Researcher: The target is the dinitrogenase iron-molybdenum cofactor biosynthesis domain-containing protein from Desulfofervidus auxilii, possibly a single domain of it.

Target sequence: MVYYKKTIVGIPVFGNRVAPRFDCALKMLILEVENGKLLRQKEITLSWQNPLSIINQIRSMAVDVLICGAIPCFWMRVLTWHGIKIISWVSGEWQEVLNLFLKGKLVNGWPWHCQHRRRKRWGYKFN

Starting design, a 63-residue minibinder: MTMLDYFDMAYRKYARERDLAGALKLFDQIMAARPYVKPYEADRYEDILVDIVNLITKLQDEQ

Modelled complex:
């Protein structure tokens, strides 16, 4: 199913490699893929002024899937709330990583730890 | 009232009122507070920051 659908993949990069940390990357590749093929590629410069600037940049590019290295829980929570699929703890040259993704062999974001934090009812119980 | 108690109360108010301008001002206050957050407060601070960011983006989409 996913193989037919146009998909926008975001990959934060450091040179030719997936950035080791999402929140330290200065550039992101925006990759349009369809039918297992890369159709278009461009690069944007990430504006780390505040969380809203980054979220709005990523959303304005219509990113469906983010492939990245380490990612803080804050970003995992916000981006997934916006429906962006995250594949994290990925390393290597971005071309090799993209190839694995297109073959359906790129798996696993960080499992579970961000969901481990329960939201507490701050107005009701903490005072 | 603690700083985080205020932020949570203000978030709930702006969420109920759907007040984007208020939410944006609150976001600025929450960001300015970051250097003063103690380690034992860090989880709660992060929850509040996630909440206000999600509220702002939701309200922006409704414009």
């Amino acid at each position: 199913m996913v193989y037919y659908k146009k998909t926008i993949v975001g990959i934060p990069v450091f040179g030719n490699r997936v950035a080791p940390r999402f929140d330290c990357a200065l550039k992101m590749l925006i990759l349009e893929v369809e039918n297992g093929k890369l159709l278009r590629q461009k690069e944007i410069t990430l504006s780390w002024q505040n969380p809203l600037s980054i979220i709005n940049q990523i959303r304005s590019m219509a990113v469906d899937v983010l492939i990245c290295g380490a990612i803080p829980c804050f970003w995992m929570r916000v981006l997934t709330w916006h429906g962006i699929k995250i594949i994290s703890w990925v390393s290597g040259e971005w071309q090799e990583v993209l190839n694995l993704f297109l073959k359906g062999k790129l798996v696993n974001g960080w499992p579970w730890h961000c969901q481990h934090r329960r939201r507490k009812r701050w107005g009701y119980k903490f005072n | 009232m603690t700083m985080l108690d205020y932020f949570d109360m203000a978030y709930r108010k702006y969420a109920r009122e759907r007040d984007l301008a208020g939410a944006l001002k609150l976001f600025d206050q929450i960001m300015a507070a970051r250097p003063y957050v103690k380690p034992y407060e860090a989880d709660r601070y992060e929850d509040i920051l996630v909440d206000i960011v999600n509220l702002i983006t939701k309200l922006q989409d409704e414009q």

How does this design sit on the target?

Modeller: The model cannot place it reliably, so there are no dependable contacts to describe. All structures and outcomes here are computed predictions, untested by experiment.

Researcher: The first step is K25A, in the binder's second helix. What happens?

Modeller: It is predicted to be tolerated, with no real gain. Trimming the lysine removes a positive charge, but the placement stays uncertain and the substitution is not kept.

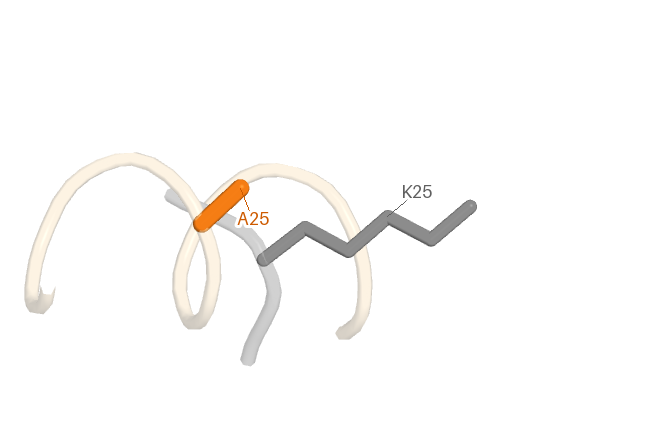
K25A, with no target residue near enough to draw; close-ups show the old side chain in gray, the new in orange and target residues in blue. Here and below, any dashes link polar atoms that lie close in one sampled model; the text counts only contacts that most of the models share.

Researcher: And R44V, in the third helix?

Modeller: The design is about as likely to bind as before, by the model. A small hydrophobic side chain replaces a long charged one without settling the binder anywhere, so R44 stays.

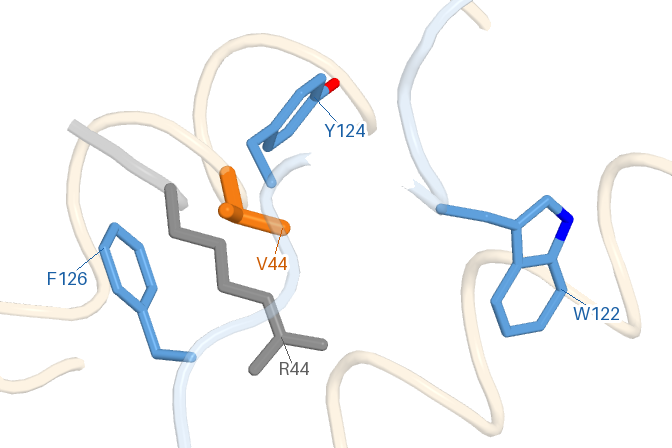
R44V, with target W122, Y124 and F126.

Researcher: What about E46L, in the same helix?

Modeller: That is predicted to weaken binding. Leucine gives up the glutamate's negative charge, but neither version docks reliably, so no particular contact can be blamed.

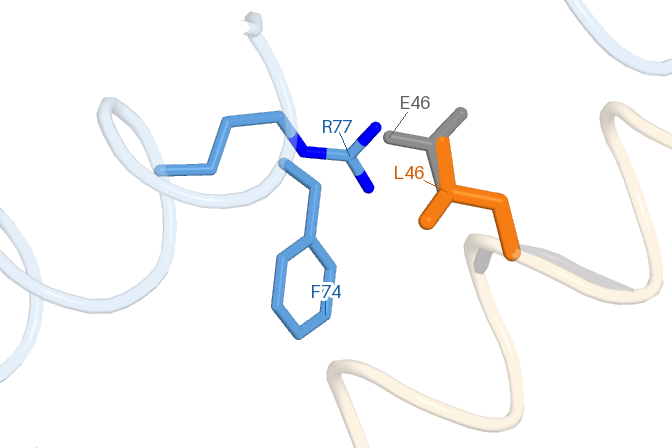
E46L, with the old binder overlaid on the new pose, beside target F74 and R77.

Researcher: What does R12Y do in the first helix?

Modeller: It performs much like the start in silico. Tyrosine offers an aromatic ring, yet no definite interface forms, and it is dropped.

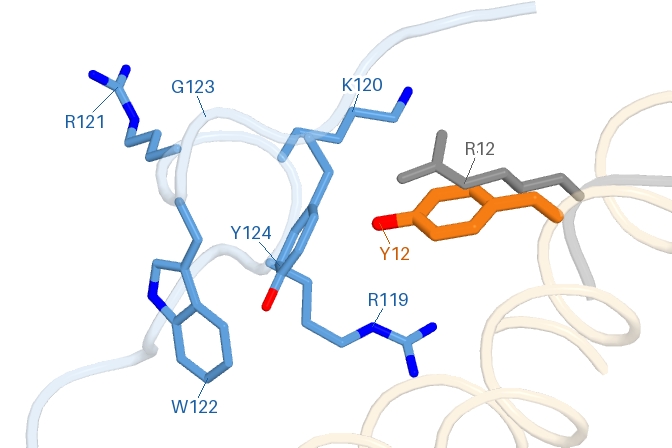
R12Y, with target residues R119 through Y124.

Researcher: And M31H, in the second helix?

Modeller: Predicted binding is essentially unchanged. Exchanging flexible, greasy methionine for a polar ring leaves the docking unresolved, and M31 remains.

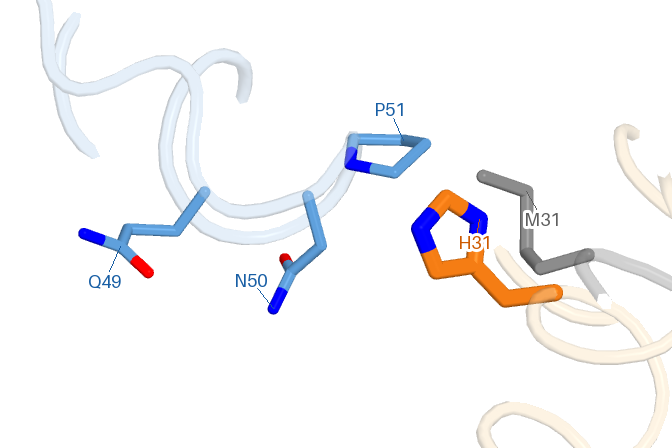
M31H, with target Q49, N50 and P51.

Researcher: How does D8S fare, in the first helix?

Modeller: It underperforms the start in silico. The side chain loses its charge, but with both placements uncertain, contacts cannot say why this hurts.

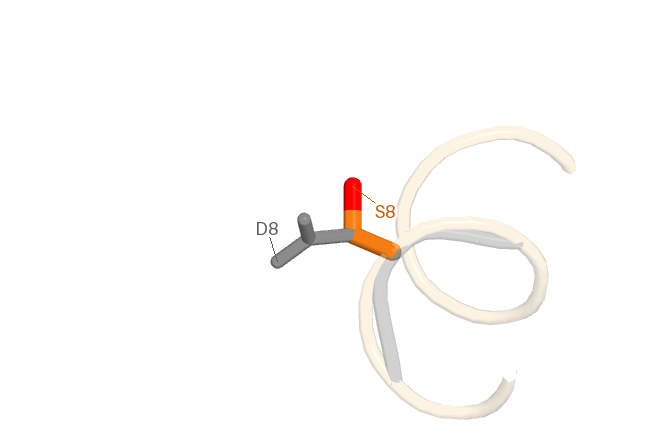
D8S, with the old binder overlaid on the new pose and no target residue within drawing range.

Researcher: What about N54I, in the third helix?

Modeller: This is expected to be a far stronger binder, and it becomes the best design so far. With asparagine there was no dependable placement; now the binder settles, with I54 against target W81. A hydrophobic side chain can cover tryptophan's broad ring without burying a polar amide, which plausibly anchors the helix.

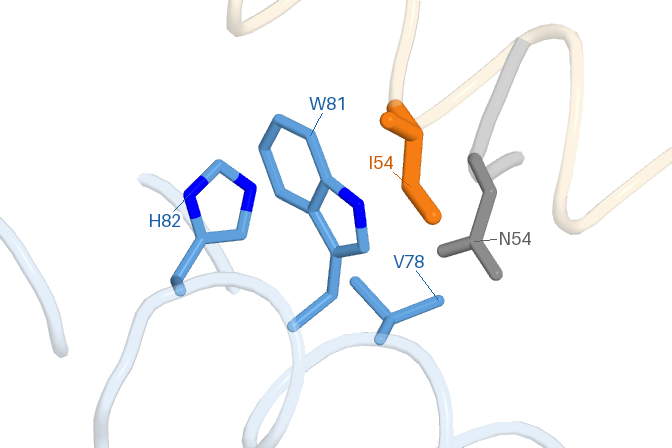
N54I, with target V78, W81 and H82.

Researcher: With I54 carried forward, what does R12A do?

Modeller: It is predicted to be tolerated but no better, so it is left out. The arginine had no consistent partner, and in a shifted pose the alanine only grazes target F126. Little seems to depend on this side chain.

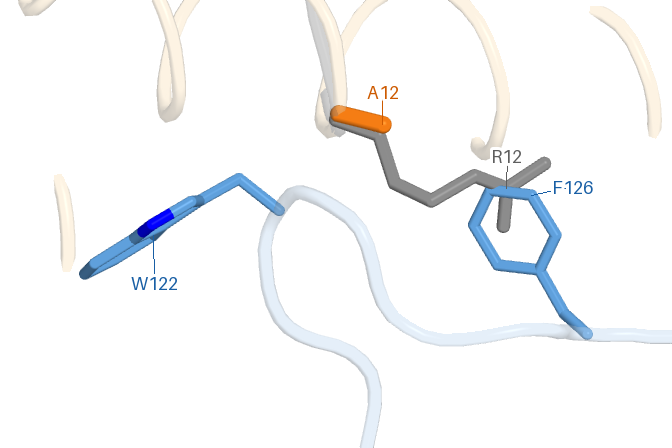
R12A, with the old binder overlaid on the new pose, near target W122 and F126.

Researcher: And F27Y, in the second helix?

Modeller: The design is less likely to bind, by the model, so F27 stays. Phenylalanine rests against target N50 and L52. Tyrosine still touches L52 and hydrogen-bonds to N50 and the L52 backbone. The binder also moves: its E46 gains a hydrogen bond to the backbone of target F74, while its V53 loses touch with target L52. The new bonds may not repay the disturbed hydrophobic fit and the cost of taking polar groups out of water.

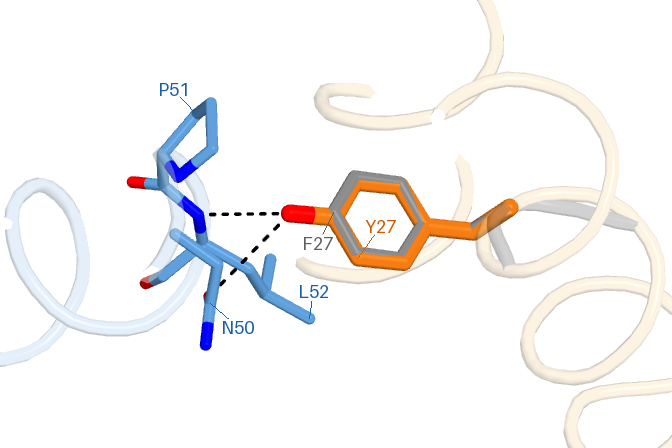
F27Y, with the old binder overlaid on the new pose, beside target N50, P51 and L52.

Researcher: What happens with I54L?

Modeller: It is predicted to bind about equally well, and isoleucine stays. Leucine keeps the contact with target W81 and also reaches V78, to no clear benefit. Hydrophobic character seems to matter more here than exact branching.

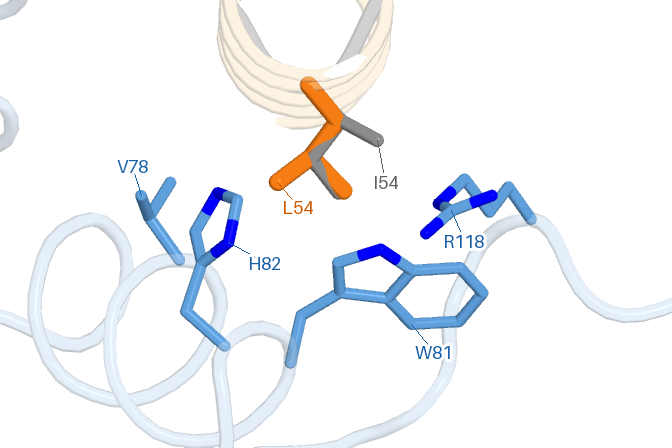
I54L, with the old binder overlaid on the new pose, among target V78, W81, H82 and R118.

Researcher: How about R34E, in the second helix?

Modeller: The charge reversal is predicted to be advantageous, and it joins I54 in the best design so far. The pose shifts, but neither side chain holds a lasting contact with the target. A more negative binder might suit this arginine-rich target, though that is only an inference.

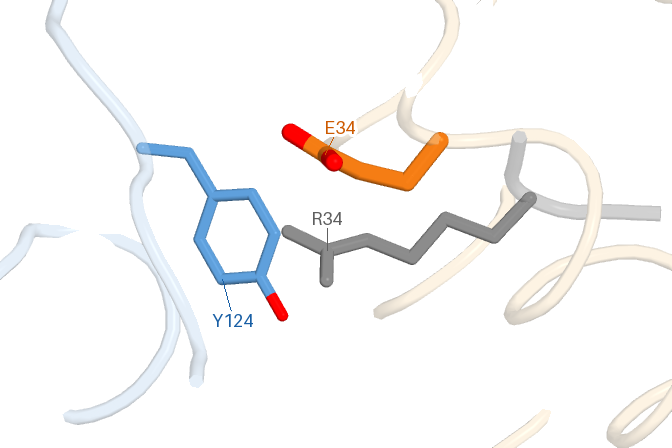
R34E, with target Y124.

Researcher: Does I54L behave differently with E34 present?

Modeller: No, it is again predicted to be neutral, and is not kept. The binder shifts, and leucine touches target V78 and W81 where isoleucine touched W81. The added contact again brings no evident gain.

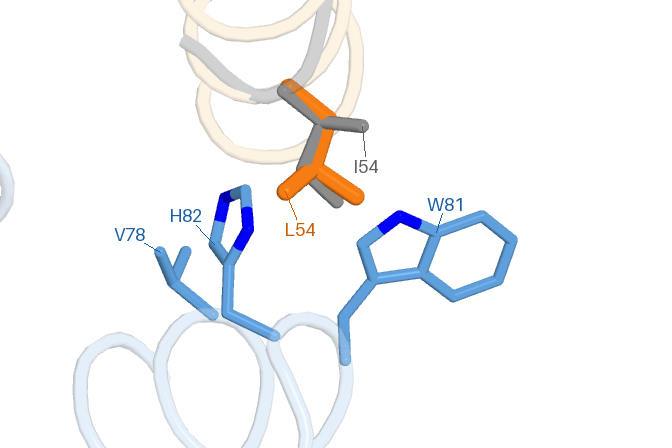
I54L, with target V78, W81 and H82.

Researcher: What about E34F?

Modeller: It is predicted to be severely damaging, so E34 stays. The pose changes, although neither residue consistently meets the target. Contacts leave this unexplained; losing the acid or adding a bulky ring could affect the binder's shape or approach.

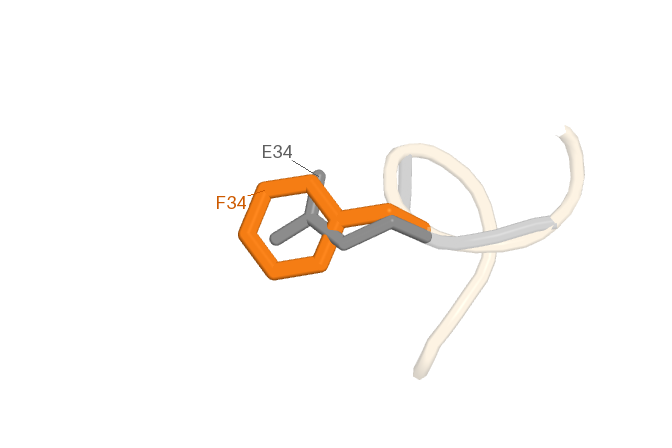
E34F, with the old binder overlaid on the new pose and no target residue near enough to show.

Researcher: And E46R, in the third helix?

Modeller: That is expected to be a weaker binder, and is rejected. Glutamate lies against target C73 and F74 and forms salt bridges with target R77 and R117. Arginine still touches C73 and F74, but loses the bridges and brings positive charge close to R77. Since leucine also did worse earlier, the negative charge is probably what this position needs.

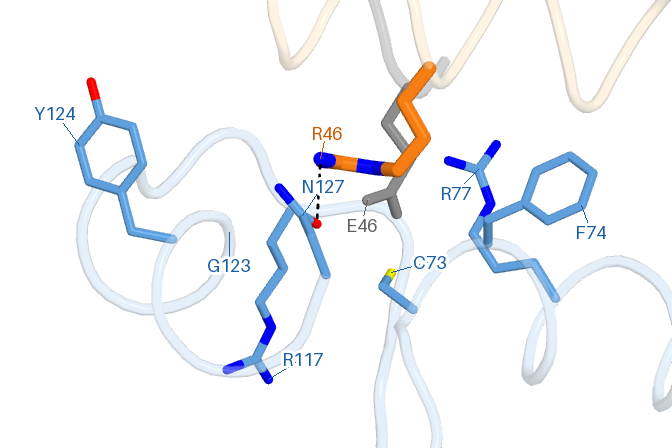
E46R, with surrounding target residues including C73, F74, R77 and R117.

Researcher: What does D28N do, in the second helix?

Modeller: It outperforms the best design so far in silico and is carried forward. The pose shifts, but neither residue has a regular partner on the target, so contacts give no reason. Because this removes a negative charge, overall charge alone cannot explain both this gain and that of R34E.

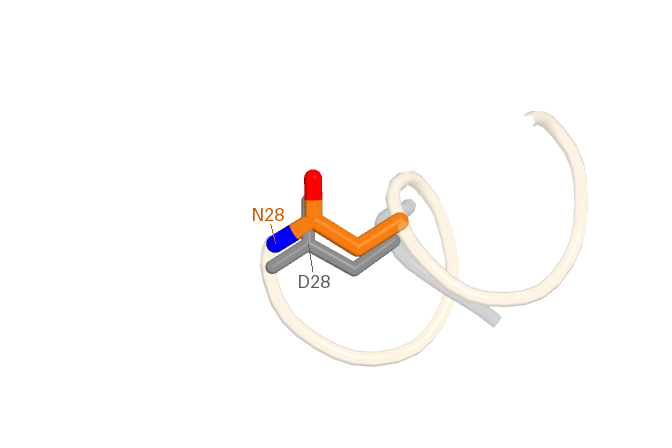
D28N, with no target residue close enough to appear.

Researcher: How does I56V fare, in the binder's third helix?

Modeller: The model finds it about as likely to bind, and I56 stays. Both side chains touch target L52, though the binder moves and its V53 loses that same partner. The smaller hydrophobic residue apparently suffices.

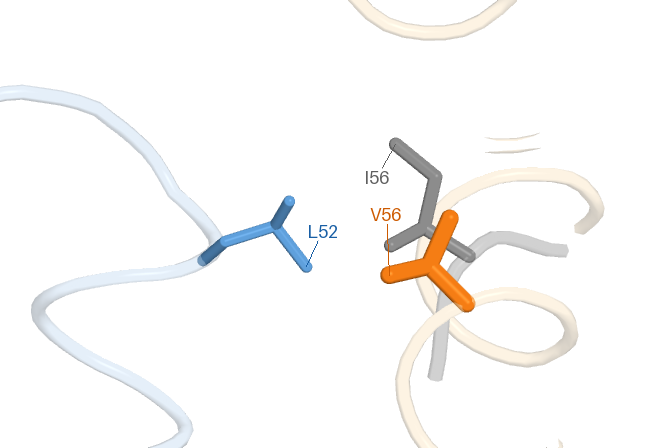
I56V, with target L52.

Researcher: And D5N, in the first helix?

Modeller: It is predicted to be tolerated, without improvement, and is not kept. The pose shifts, but neither the acid nor the amide engages the target steadily.

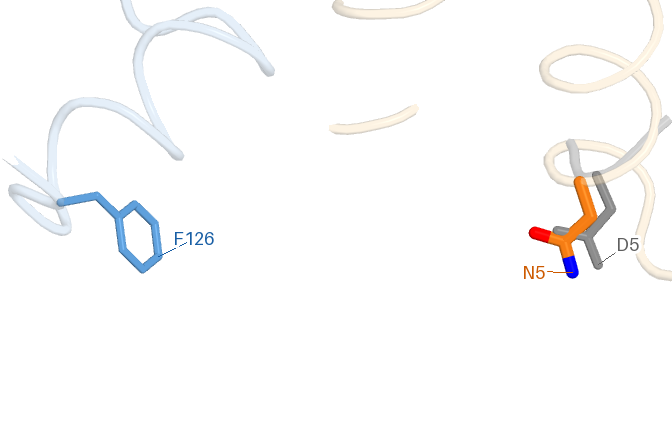
D5N, with target F126.

Researcher: Which design is best overall?

Modeller: The one carrying N54I, R34E and D28N. It is far more likely to bind than the start, by the model, and has a well-defined predicted interface.

Final sequence: MTMLDYFDMAYRKYARERDLAGALKLFNQIMAAEPYVKPYEADRYEDILVDIVILITKLQDEQ

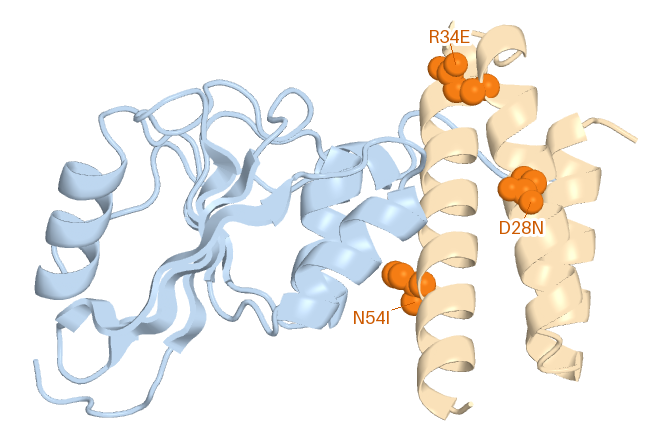
The whole final complex, with the target in pale blue, the binder in pale orange and side chains that differ from the start as orange spheres.

Researcher: So what does this target want from a binder?

Modeller: The predictions favor a hydrophobic helical face bordered by polar and acidic groups, mostly on the binder's third helix. Position 54 needs a side chain such as isoleucine or leucine against target W81, which binder K58 also touches. Binder L49, V50 and V53 together cover target F74 and V78. Binder V53 and I56 meet target L52, while F27 and M31 from the second helix cover the patch around target P51.

At the edges, binder D43, E46 and D47 pair with target R77 and R117, and binder D61 with target R59. Binder T57 and Q60 hydrogen-bond to target H82 and N56, respectively. Many of these positions were never varied, so their roles rest on the predicted structure alone.

Away from direct contact, the predictions favor glutamate at binder position 34 and asparagine at 28. They disfavor asparagine at 54, leucine or arginine at 46, tyrosine at 27, serine at 8 and, strongly, phenylalanine at 34. Extra contacts alone do not ensure stronger predicted binding.